# Redesigning a minibinder for a PPC domain-containing protein

The target is a PPC domain-containing protein from Methanosarcinales.

Target sequence: MDYEAGSIGRVFVARIDHDEDLLDELVKLARSEEIKQAFFMLIGAVKNMQVVTGPKEDTVPPDPMWHSIAGACEILGIGNILWKDGDPSIHLHAALGKGGDVTVGCLRDSVDAYLTTEAIIFEISGIAGERVYDDMYGIARMVL

Starting minibinder: VSVARENNRLAAKLLESGEMTDEELQDSRYAGLTDEERRKHNADGSGGSYNSPKFKKAMAEYAKTPEFQEYAAQ

Folding the sequences together gives this model.
């Protein structure tokens, strides 16, 4: 296990409005406020998603299973903000609820807010963690 | 406005209308990619390219709609 010890910095409370791309809005916020590392939580509703629902098999590098979701879902999301190659990198996993069914996975590409999505963001200070592509694992890893 | 967002909105419409299945959409993400290109798309969380002829034809028609034009003007 590699780790760094840090502290909670600024706290942001954000409302993401209908049909905004919440991944893009988080990137814009991280850039404008110069957030270098953060933890965040999301509640509300979302639509129009591509979800990685895990690997097809236990290979390294993994071959992801993709699942497309068209209609609106409830979201319980958690993620982090780091920087990769000089840009904010959002890593978001969520539980997506609809009609008693739940999809869990990594939200990629874009995510449209439906009516509203609310974000609570905790900046992490005193660490230097970033995302770096690791060809051995086939993922962008947190490097501490 | 990212290409990934436009692709995800069209993918959602095609899935709801029944014009494409989830499997067809996933196959379209990798159409025309080399193995190296596929691995890089998988690694960075990007959605791939949506290069199948069926998806490209649908995007060309979607780009003509008032809905797309209103969205793209943002």
């Amino acid at each position: 296990m590699d780790y760094e010890a840090g502290s909670i910095g600024r706290v942001f409370v954000a409302r993401i409005d209908h049909d905004e791309d919440l991944l893009d809005e988080l990137v814009k916020l991280a850039r404008s406020e110069e957030i270098k590392q953060a933890f965040f939580m999301l509640i509300g509703a979302v639509k129009n998603m591509q979800v990685v629902t895990g690997p097809k098999e236990d290979t390294v590098p993994p071959d992801p299973m993709w699942h497309s979701i068209a209609g609106a879902c409830e979201i319980l999301g958690i993620g982090n903000i780091l920087w990769k190659d000089g840009d904010p990198s959002i890593h978001l996993h969520a539980a997506l609820g609809k009609g008693g069914d739940v999809t869990v996975g990594c939200l990629r590409d874009s995510v449209d807010a439906y009516l509203t999505t609310e974000a609570i963001i905790f900046e992490i200070s005193g660490i230097a963690g970033e995302r770096v592509y690791d060809d051995m694992y086939g993922i962008a890893r947190m490097v501490l | 406005v990212s290409v990934a967002r436009e692709n995800n909105r069209l993918a959602a419409k095609l899935l709801e209308s029944g014009e494409m299945t989830d499997e067809e959409l996933q196959d379209s993400r990798y159409a025309g990619l080399t193995d190296e290109e596929r691995r890089k798309h998988n690694a960075d969380g990007s959605g791939g390219s949506y290069n199948s002829p069926k998806f490209k034809k649908a995007m060309a028609e979607y780009a003509k709609t008032p809905e797309f034009q209103e969205y793209a003007a943002q």

All structures and binding effects described here are computational predictions, with no experimental measurements behind them.

## Arg5Phe + Asp22Asn + Ala43Leu

This design is predicted to leave binding about the same, so the starting design remains the parent sequence. In helix 1, Phe5 keeps arginine's packing against target Asp21 and Ser110 and also touches Asp112. In helix 2, Asn22 still hydrogen-bonds to the backbone of target Ser68 but gives up aspartate's side-chain bonds to His67 and Ser68. Leu43, in helix 3, adds target Ile139 to alanine's contacts with Tyr133 and Gly138. Gains and losses may cancel.

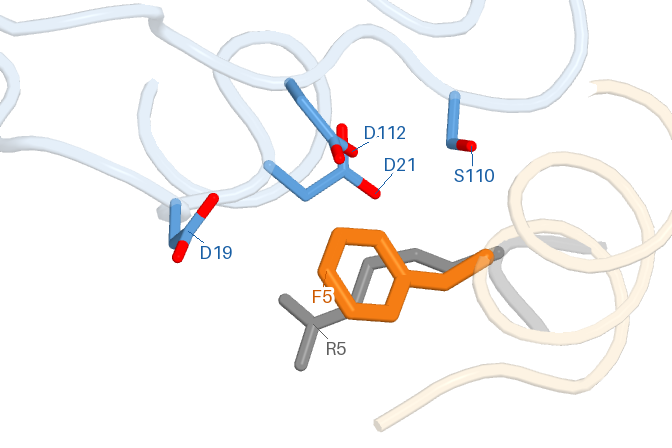
Arg5Phe beside target Asp19, Asp21, Ser110 and Asp112, with the old side chain gray, the new one orange and target residues blue. Dashes in these pictures mark polar contacts in a single prediction; the text goes by what most predictions agree on, which may be fewer bonds.

## Leu15Ile + Asp22Glu + Arg29Tyr

Predicted binding hardly moves, and the parent sequence stays. Ile15 rests on target Ser68 as leucine did, and Glu22 keeps the hydrogen bonds to target His67 and the Ser68 backbone. In helix 2, Tyr29 still lies against target Trp66 and replaces arginine's salt bridge to Asp109 with a hydrogen bond. Each newcomer does much of its predecessor's job, which may explain the tolerance.

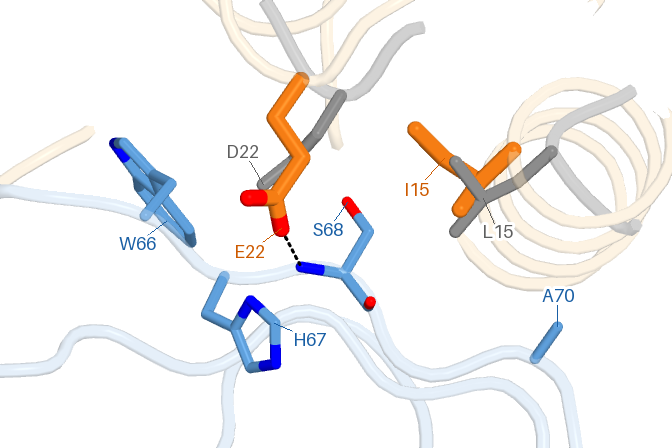
Asp22Glu and Leu15Ile with target Trp66, His67, Ser68 and Ala70.

## Arg9Met + Arg29Phe

The pair is predicted to diminish binding and is dropped. In the parent sequence, Arg9 in helix 1 forms a salt bridge with target Asp112, and Arg29 forms one with Asp109. Neither replacement can pair with a carboxylate, a plausible cost. The new complex cannot be modelled with confidence, however, so its contacts are unknown.

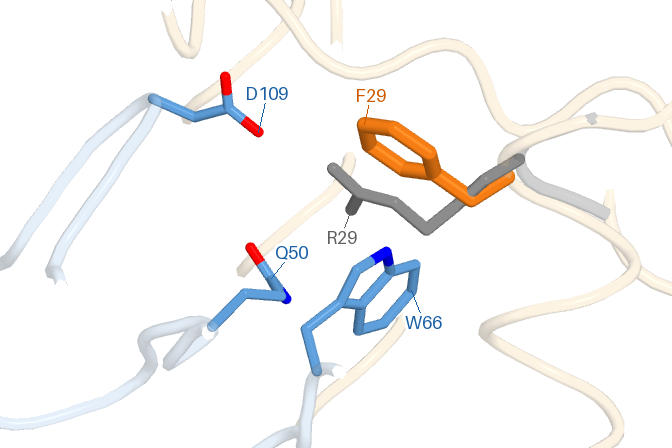
Arg29Phe with target Gln50, Trp66 and Asp109.

## Leu15Gln + Ala43Leu + Gly47Phe

No clear shift in binding is predicted, and none of these changes is kept. Gln15 still touches target Ser68. Leu43 leaves target Tyr133 and sits against Pro62, Gly138 and Ile139. In the loop after helix 3, Phe47 leans on target Asp109, where glycine made a backbone hydrogen bond. The contacts seem rearranged rather than improved.

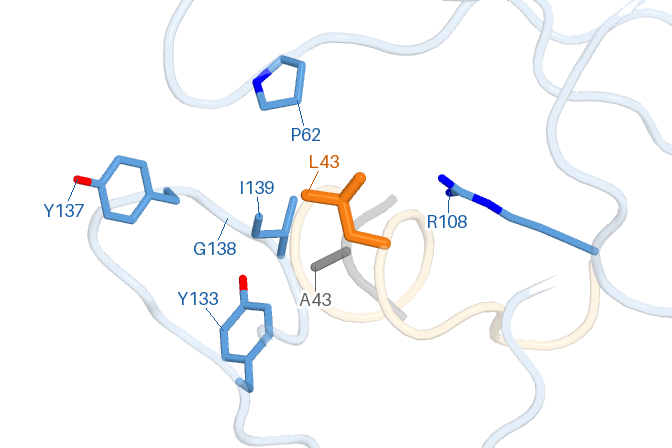
Ala43Leu among target Pro62, Arg108, Tyr133, Gly138 and Ile139.

## Ala12Met

This single change is predicted to boost binding greatly, and the design becomes the parent sequence. Ala12, in helix 1, touched target Asn48 and Ala70. Methionine keeps both and reaches on to Gln50 and Ile69, while binder Asn8 gains hydrogen bonds to target Gln50 and the Asn48 backbone.

The long, flexible side chain probably fills space that alanine left empty along this target strand. The gain comes even though binder Arg9 loses its salt bridge to target Asp112.

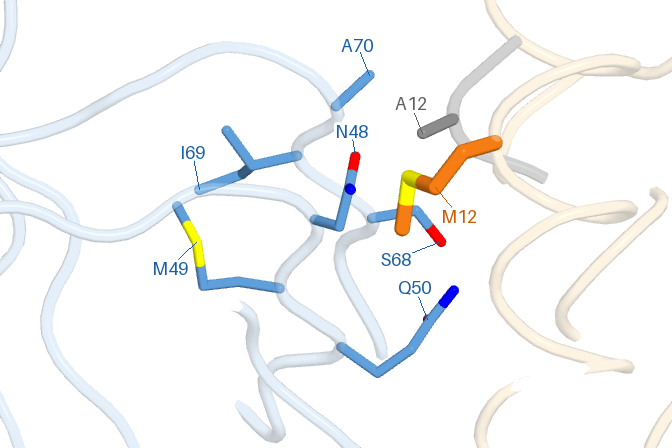
Ala12Met against target Asn48, Met49, Gln50, Ser68, Ile69 and Ala70.

## Glu16Val

Valine here is predicted to diminish binding sharply, so Glu16 stays. The helix 1 glutamate rests on target Ala70, which the shorter valine only grazes, and binder Asn8 loses its hydrogen bond to the target Ser110 backbone. These losses look small for so large an effect. Valine's branched shape is also less suited to a helix, which may contribute.

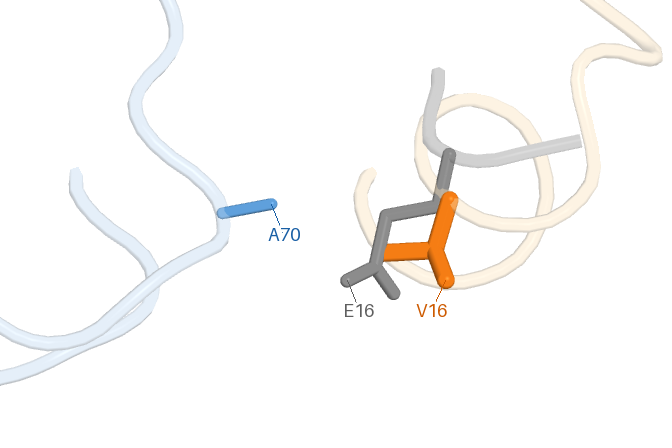
Glu16Val next to target Ala70.

## Arg5Glu + Ala43Leu

Together these are predicted to diminish binding severely, and both are discarded. No reliable placement of the binder emerges. In the current parent sequence, Arg5 bonds to the backbone of target Asp19, lies against Asp21 and forms a salt bridge with Asp112, so glutamate would bring a negative charge among acids. Leu43 appeared earlier in designs with little net effect, making Glu5 the likelier cause, though it is not tested alone.

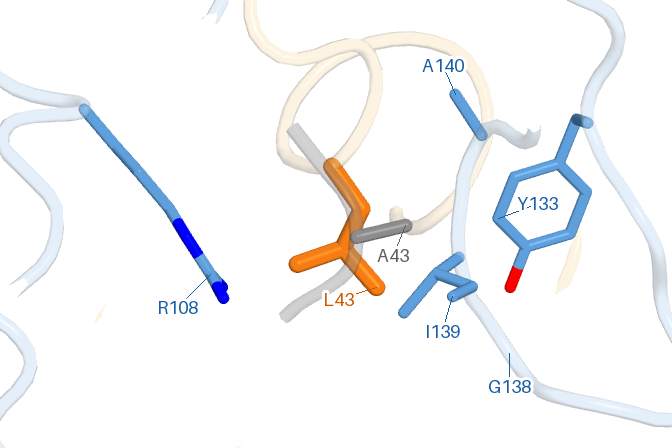
Ala43Leu with target Arg108, Tyr133, Gly138, Ile139 and Ala140.

## Arg39Leu + Gly45Leu + Ser46Asn

This combination is predicted to boost binding and is carried forward. Leu39, in helix 3, sits on target Pro61 as arginine did. The new contacts come from the following loop. Gly45 only brushed the target, whereas Leu45 nestles against its His91, Arg108 and Arg131. Ser46 had no lasting partner, but Asn46 hydrogen-bonds to the backbone of target Ile90.

Leucine can pack against the hydrocarbon stems of arginines, and asparagine's amide suits an exposed backbone. The loop may therefore provide an extra anchor, though no single change can take the credit.

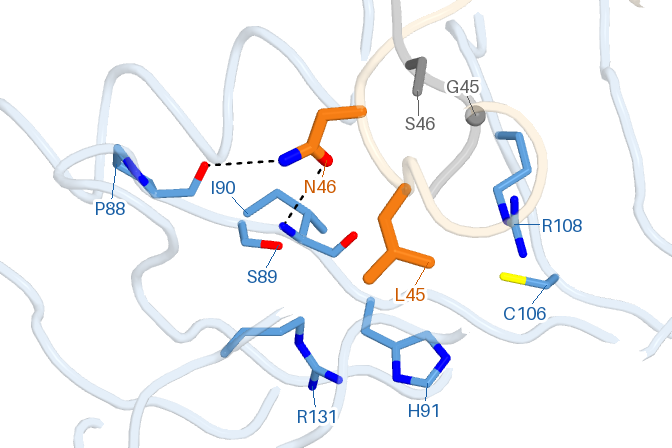
Gly45Leu and Ser46Asn near target Ile90, His91, Arg108 and Arg131, with the old binder laid onto the new pose.

## Arg5His + Glu6Leu

These helix 1 changes are also predicted to boost binding, giving a new parent sequence. His5 stays against target Asp21 and Ser110, trades arginine's salt bridge to Asp112 for a hydrogen bond, and lets go of the Asp19 backbone. Binder Arg9 now forms salt bridges with target Asp19 and Asp112.

Position 6 makes no persistent target contact before or after. The smaller histidine may make room for Arg9, or removing Glu6 may free it from a competing charge.

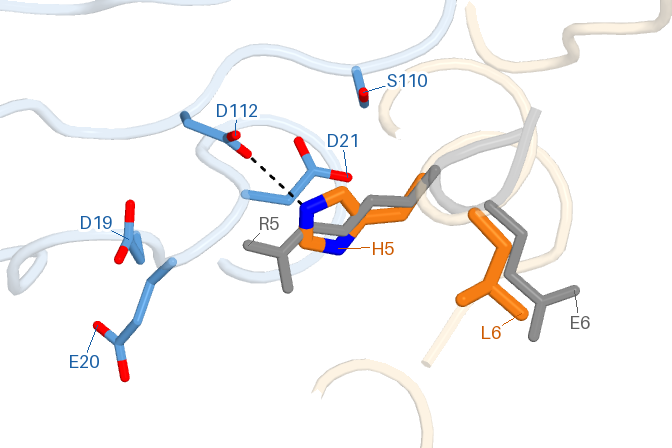
Arg5His and Glu6Leu near target Asp19, Glu20, Asp21, Ser110 and Asp112.

## Met12Pro + Asp22His

A steep drop in binding is predicted, and the parent sequence stands. Met12 spans target Asn48, Met49, Gln50, Ile69 and Ala70, but proline reaches only Ala70 and is liable to distort helix 1. His22 touches target His67 without aspartate's hydrogen bonds, and binder Gln26 loses its bonds to target Gln50 and Ser68. Either change could be costly.

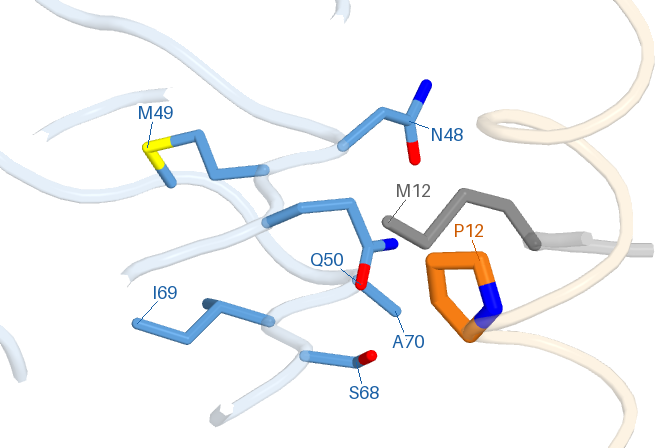
Met12Pro with target Asn48, Met49, Gln50, Ser68, Ile69 and Ala70.

## Asn8Tyr + Leu45Trp

This design is predicted to diminish binding heavily and is set aside. Asn8 ties helix 1 to target Asn48, Gln50 and Ser110 through hydrogen bonds, while tyrosine merely packs against Asn48, Ser110 and Asp112. Trp45 keeps leucine's partners and adds target Cys106 and a backbone hydrogen bond to Asp109. Losing the asparagine network may outweigh those additions, although tryptophan's bulk could itself be a problem.

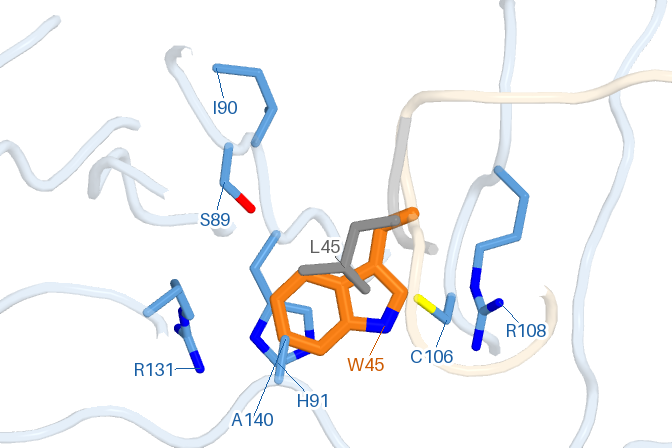
Leu45Trp among target Ile90, His91, Cys106, Arg108 and Arg131.

## Asp22Tyr + Gln26Lys

These helix 2 changes are predicted to diminish binding, so neither is kept. Tyr22 lies along target Trp66, His67 and Ser68 and bonds to the Trp66 backbone, but aspartate's bonds to His67 and Ser68 disappear. Lys26 still touches target Trp66 yet lacks glutamine's bonds to Gln50 and Ser68. This strand seems to favor well-placed polar groups over extra bulk.

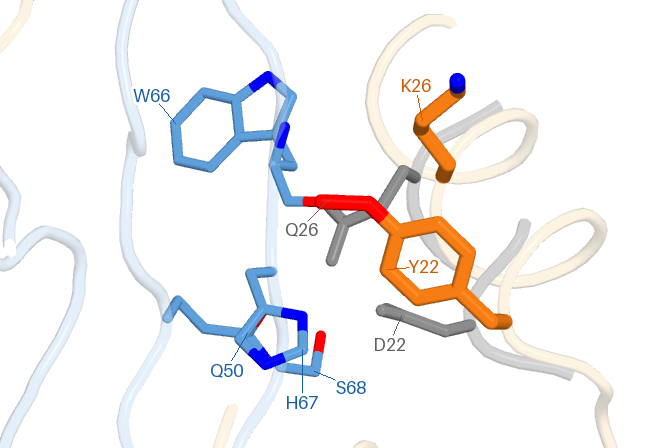
Asp22Tyr and Gln26Lys facing target Gln50, Trp66, His67 and Ser68.

## Ser2Asp + Tyr71Leu

The pair is predicted to boost binding and joins the parent sequence. Near the binder's N-terminus, Ser2 only skimmed target Asp21 and Asp24. Asp2 presses against Asp24, bringing its negative charge close to both acids. Position 71, in helix 5, has no consistent target contact in either form.

The contacts do not explain the gain. Aspartate often stabilizes the start of a helix, so an effect on the binder's own fold is one possibility.

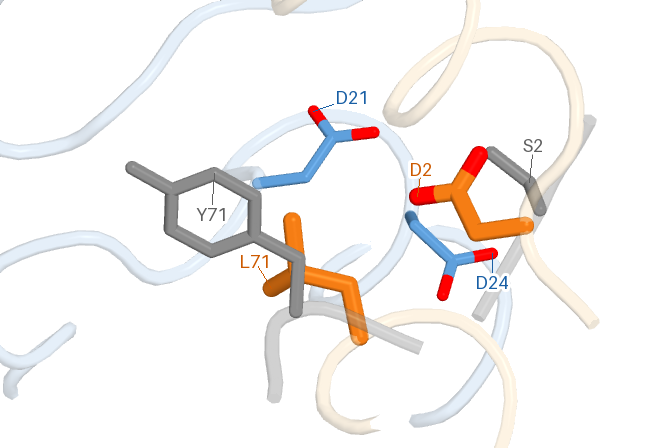
Ser2Asp and Tyr71Leu, with target Asp21 and Asp24.

## Met12Ile + Asp22Leu + Gln26Tyr

The modelled effect is to diminish binding, and the changes are dropped. Ile12 reaches only target Asn48 and Ala70, much as alanine did. Leu22 cannot make aspartate's side-chain hydrogen bonds and scarcely meets target Ser68. Tyr26 finds new bonds to target Lys56 and Asp63 but abandons Gln50 and Ser68. The new links apparently do not repay the losses.

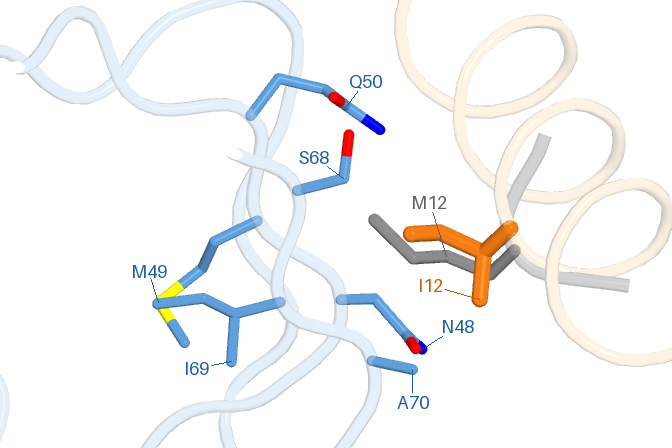
Met12Ile with target Asn48, Met49, Gln50, Ser68, Ile69 and Ala70.

## Arg29Phe + Asn42Phe

Predicted binding falls a long way, leaving the parent sequence in place. Phe29 touches target Asp109 but loses arginine's salt bridge there, its hydrogen bond to Gln50 and its packing on Trp66. In helix 3, Phe42 keeps asparagine's contact with target Pro64 and its backbone bond to Arg108, and adds packing against Val52 and Trp66. The lost polar contacts are a plausible cause, but Phe42 may share the blame.

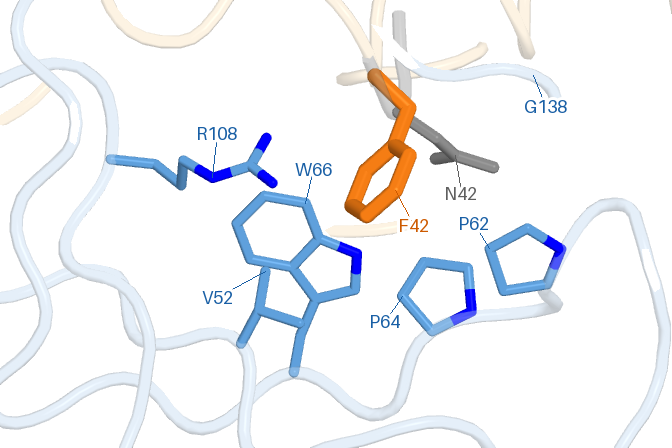
Asn42Phe among target Val52, Pro62, Pro64, Trp66, Arg108 and Gly138.

## Asn42Gln

Lengthening this side chain by one carbon is predicted to diminish binding sharply, so Asn42 stays. Glutamine preserves the contacts with target Pro64 and Arg108 and even adds a hydrogen bond to Asp63, while binder Ala4 slips off target Asp109. The contacts do not account for so large a drop. Given the phenylalanine design too, this position may need asparagine's compact shape.

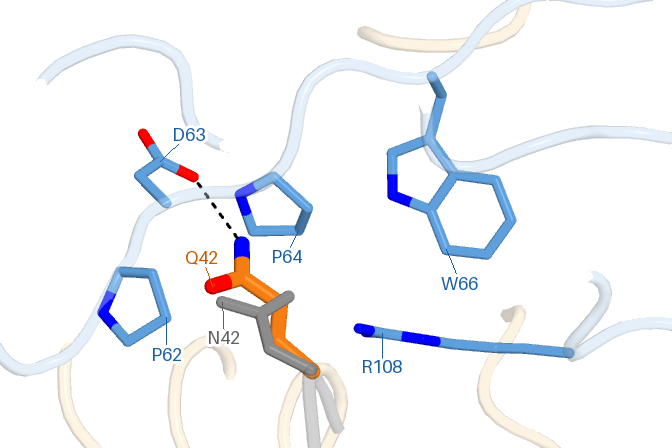
Asn42Gln with target Pro62, Asp63, Pro64, Trp66 and Arg108.

## The best design

The best design carries Ser2Asp + Arg5His + Glu6Leu + Ala12Met + Arg39Leu + Gly45Leu + Ser46Asn + Tyr71Leu. Its interface is modelled with confidence, and it is predicted to bind far better than the starting design.

Final sequence: VDVAHLNNRLAMKLLESGEMTDEELQDSRYAGLTDEERLKHNADLNGGSYNSPKFKKAMAEYAKTPEFQELAAQ

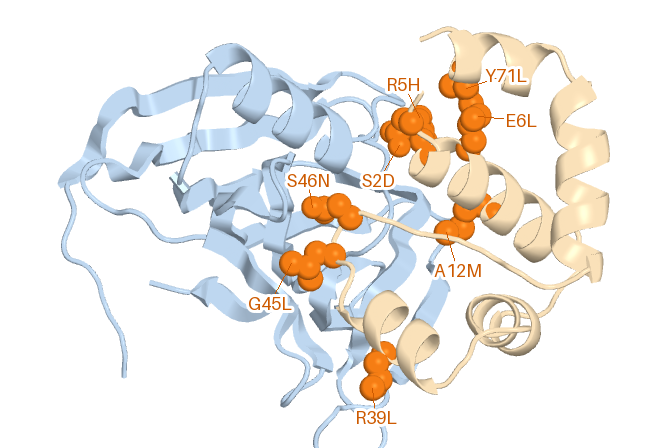
The whole final complex, with the target pale blue, the binder pale orange and side chains that differ from the start shown as orange spheres.

## What this target wants from a binder

The predictions favor a long, flexible, nonpolar side chain at binder position 12, reaching across target Asn48 to Gln50, Ile69 and Ala70. Methionine gives the clearest single gain. Around it, they favor Asn8 for its hydrogen bonds, Glu16 against target Ala70, and His5 with Arg9 facing the target's acidic Asp19, Asp21 and Asp112.

On helix 2, the preferred residues are polar: aspartate or a close relative at 22 for target His67 and Ser68, and glutamine at 26 for Gln50 and Ser68. Position 29 seems to need a side chain that can both lie on target Trp66 and bond to Asp109. Farther along, the predictions favor keeping Asn42 beside target Pro64, and pairing Leu45 against target His91, Arg108 and Arg131 with Asn46 at the Ile90 backbone.

The clearest changes to avoid are Glu16Val and Asn42Gln, each predicted to be costly alone. Evidence from combinations also argues against an acid at 5, tyrosine at 8, proline or isoleucine at 12, and phenylalanine at 29. In these models, extra packing generally does not make up for broken polar contacts.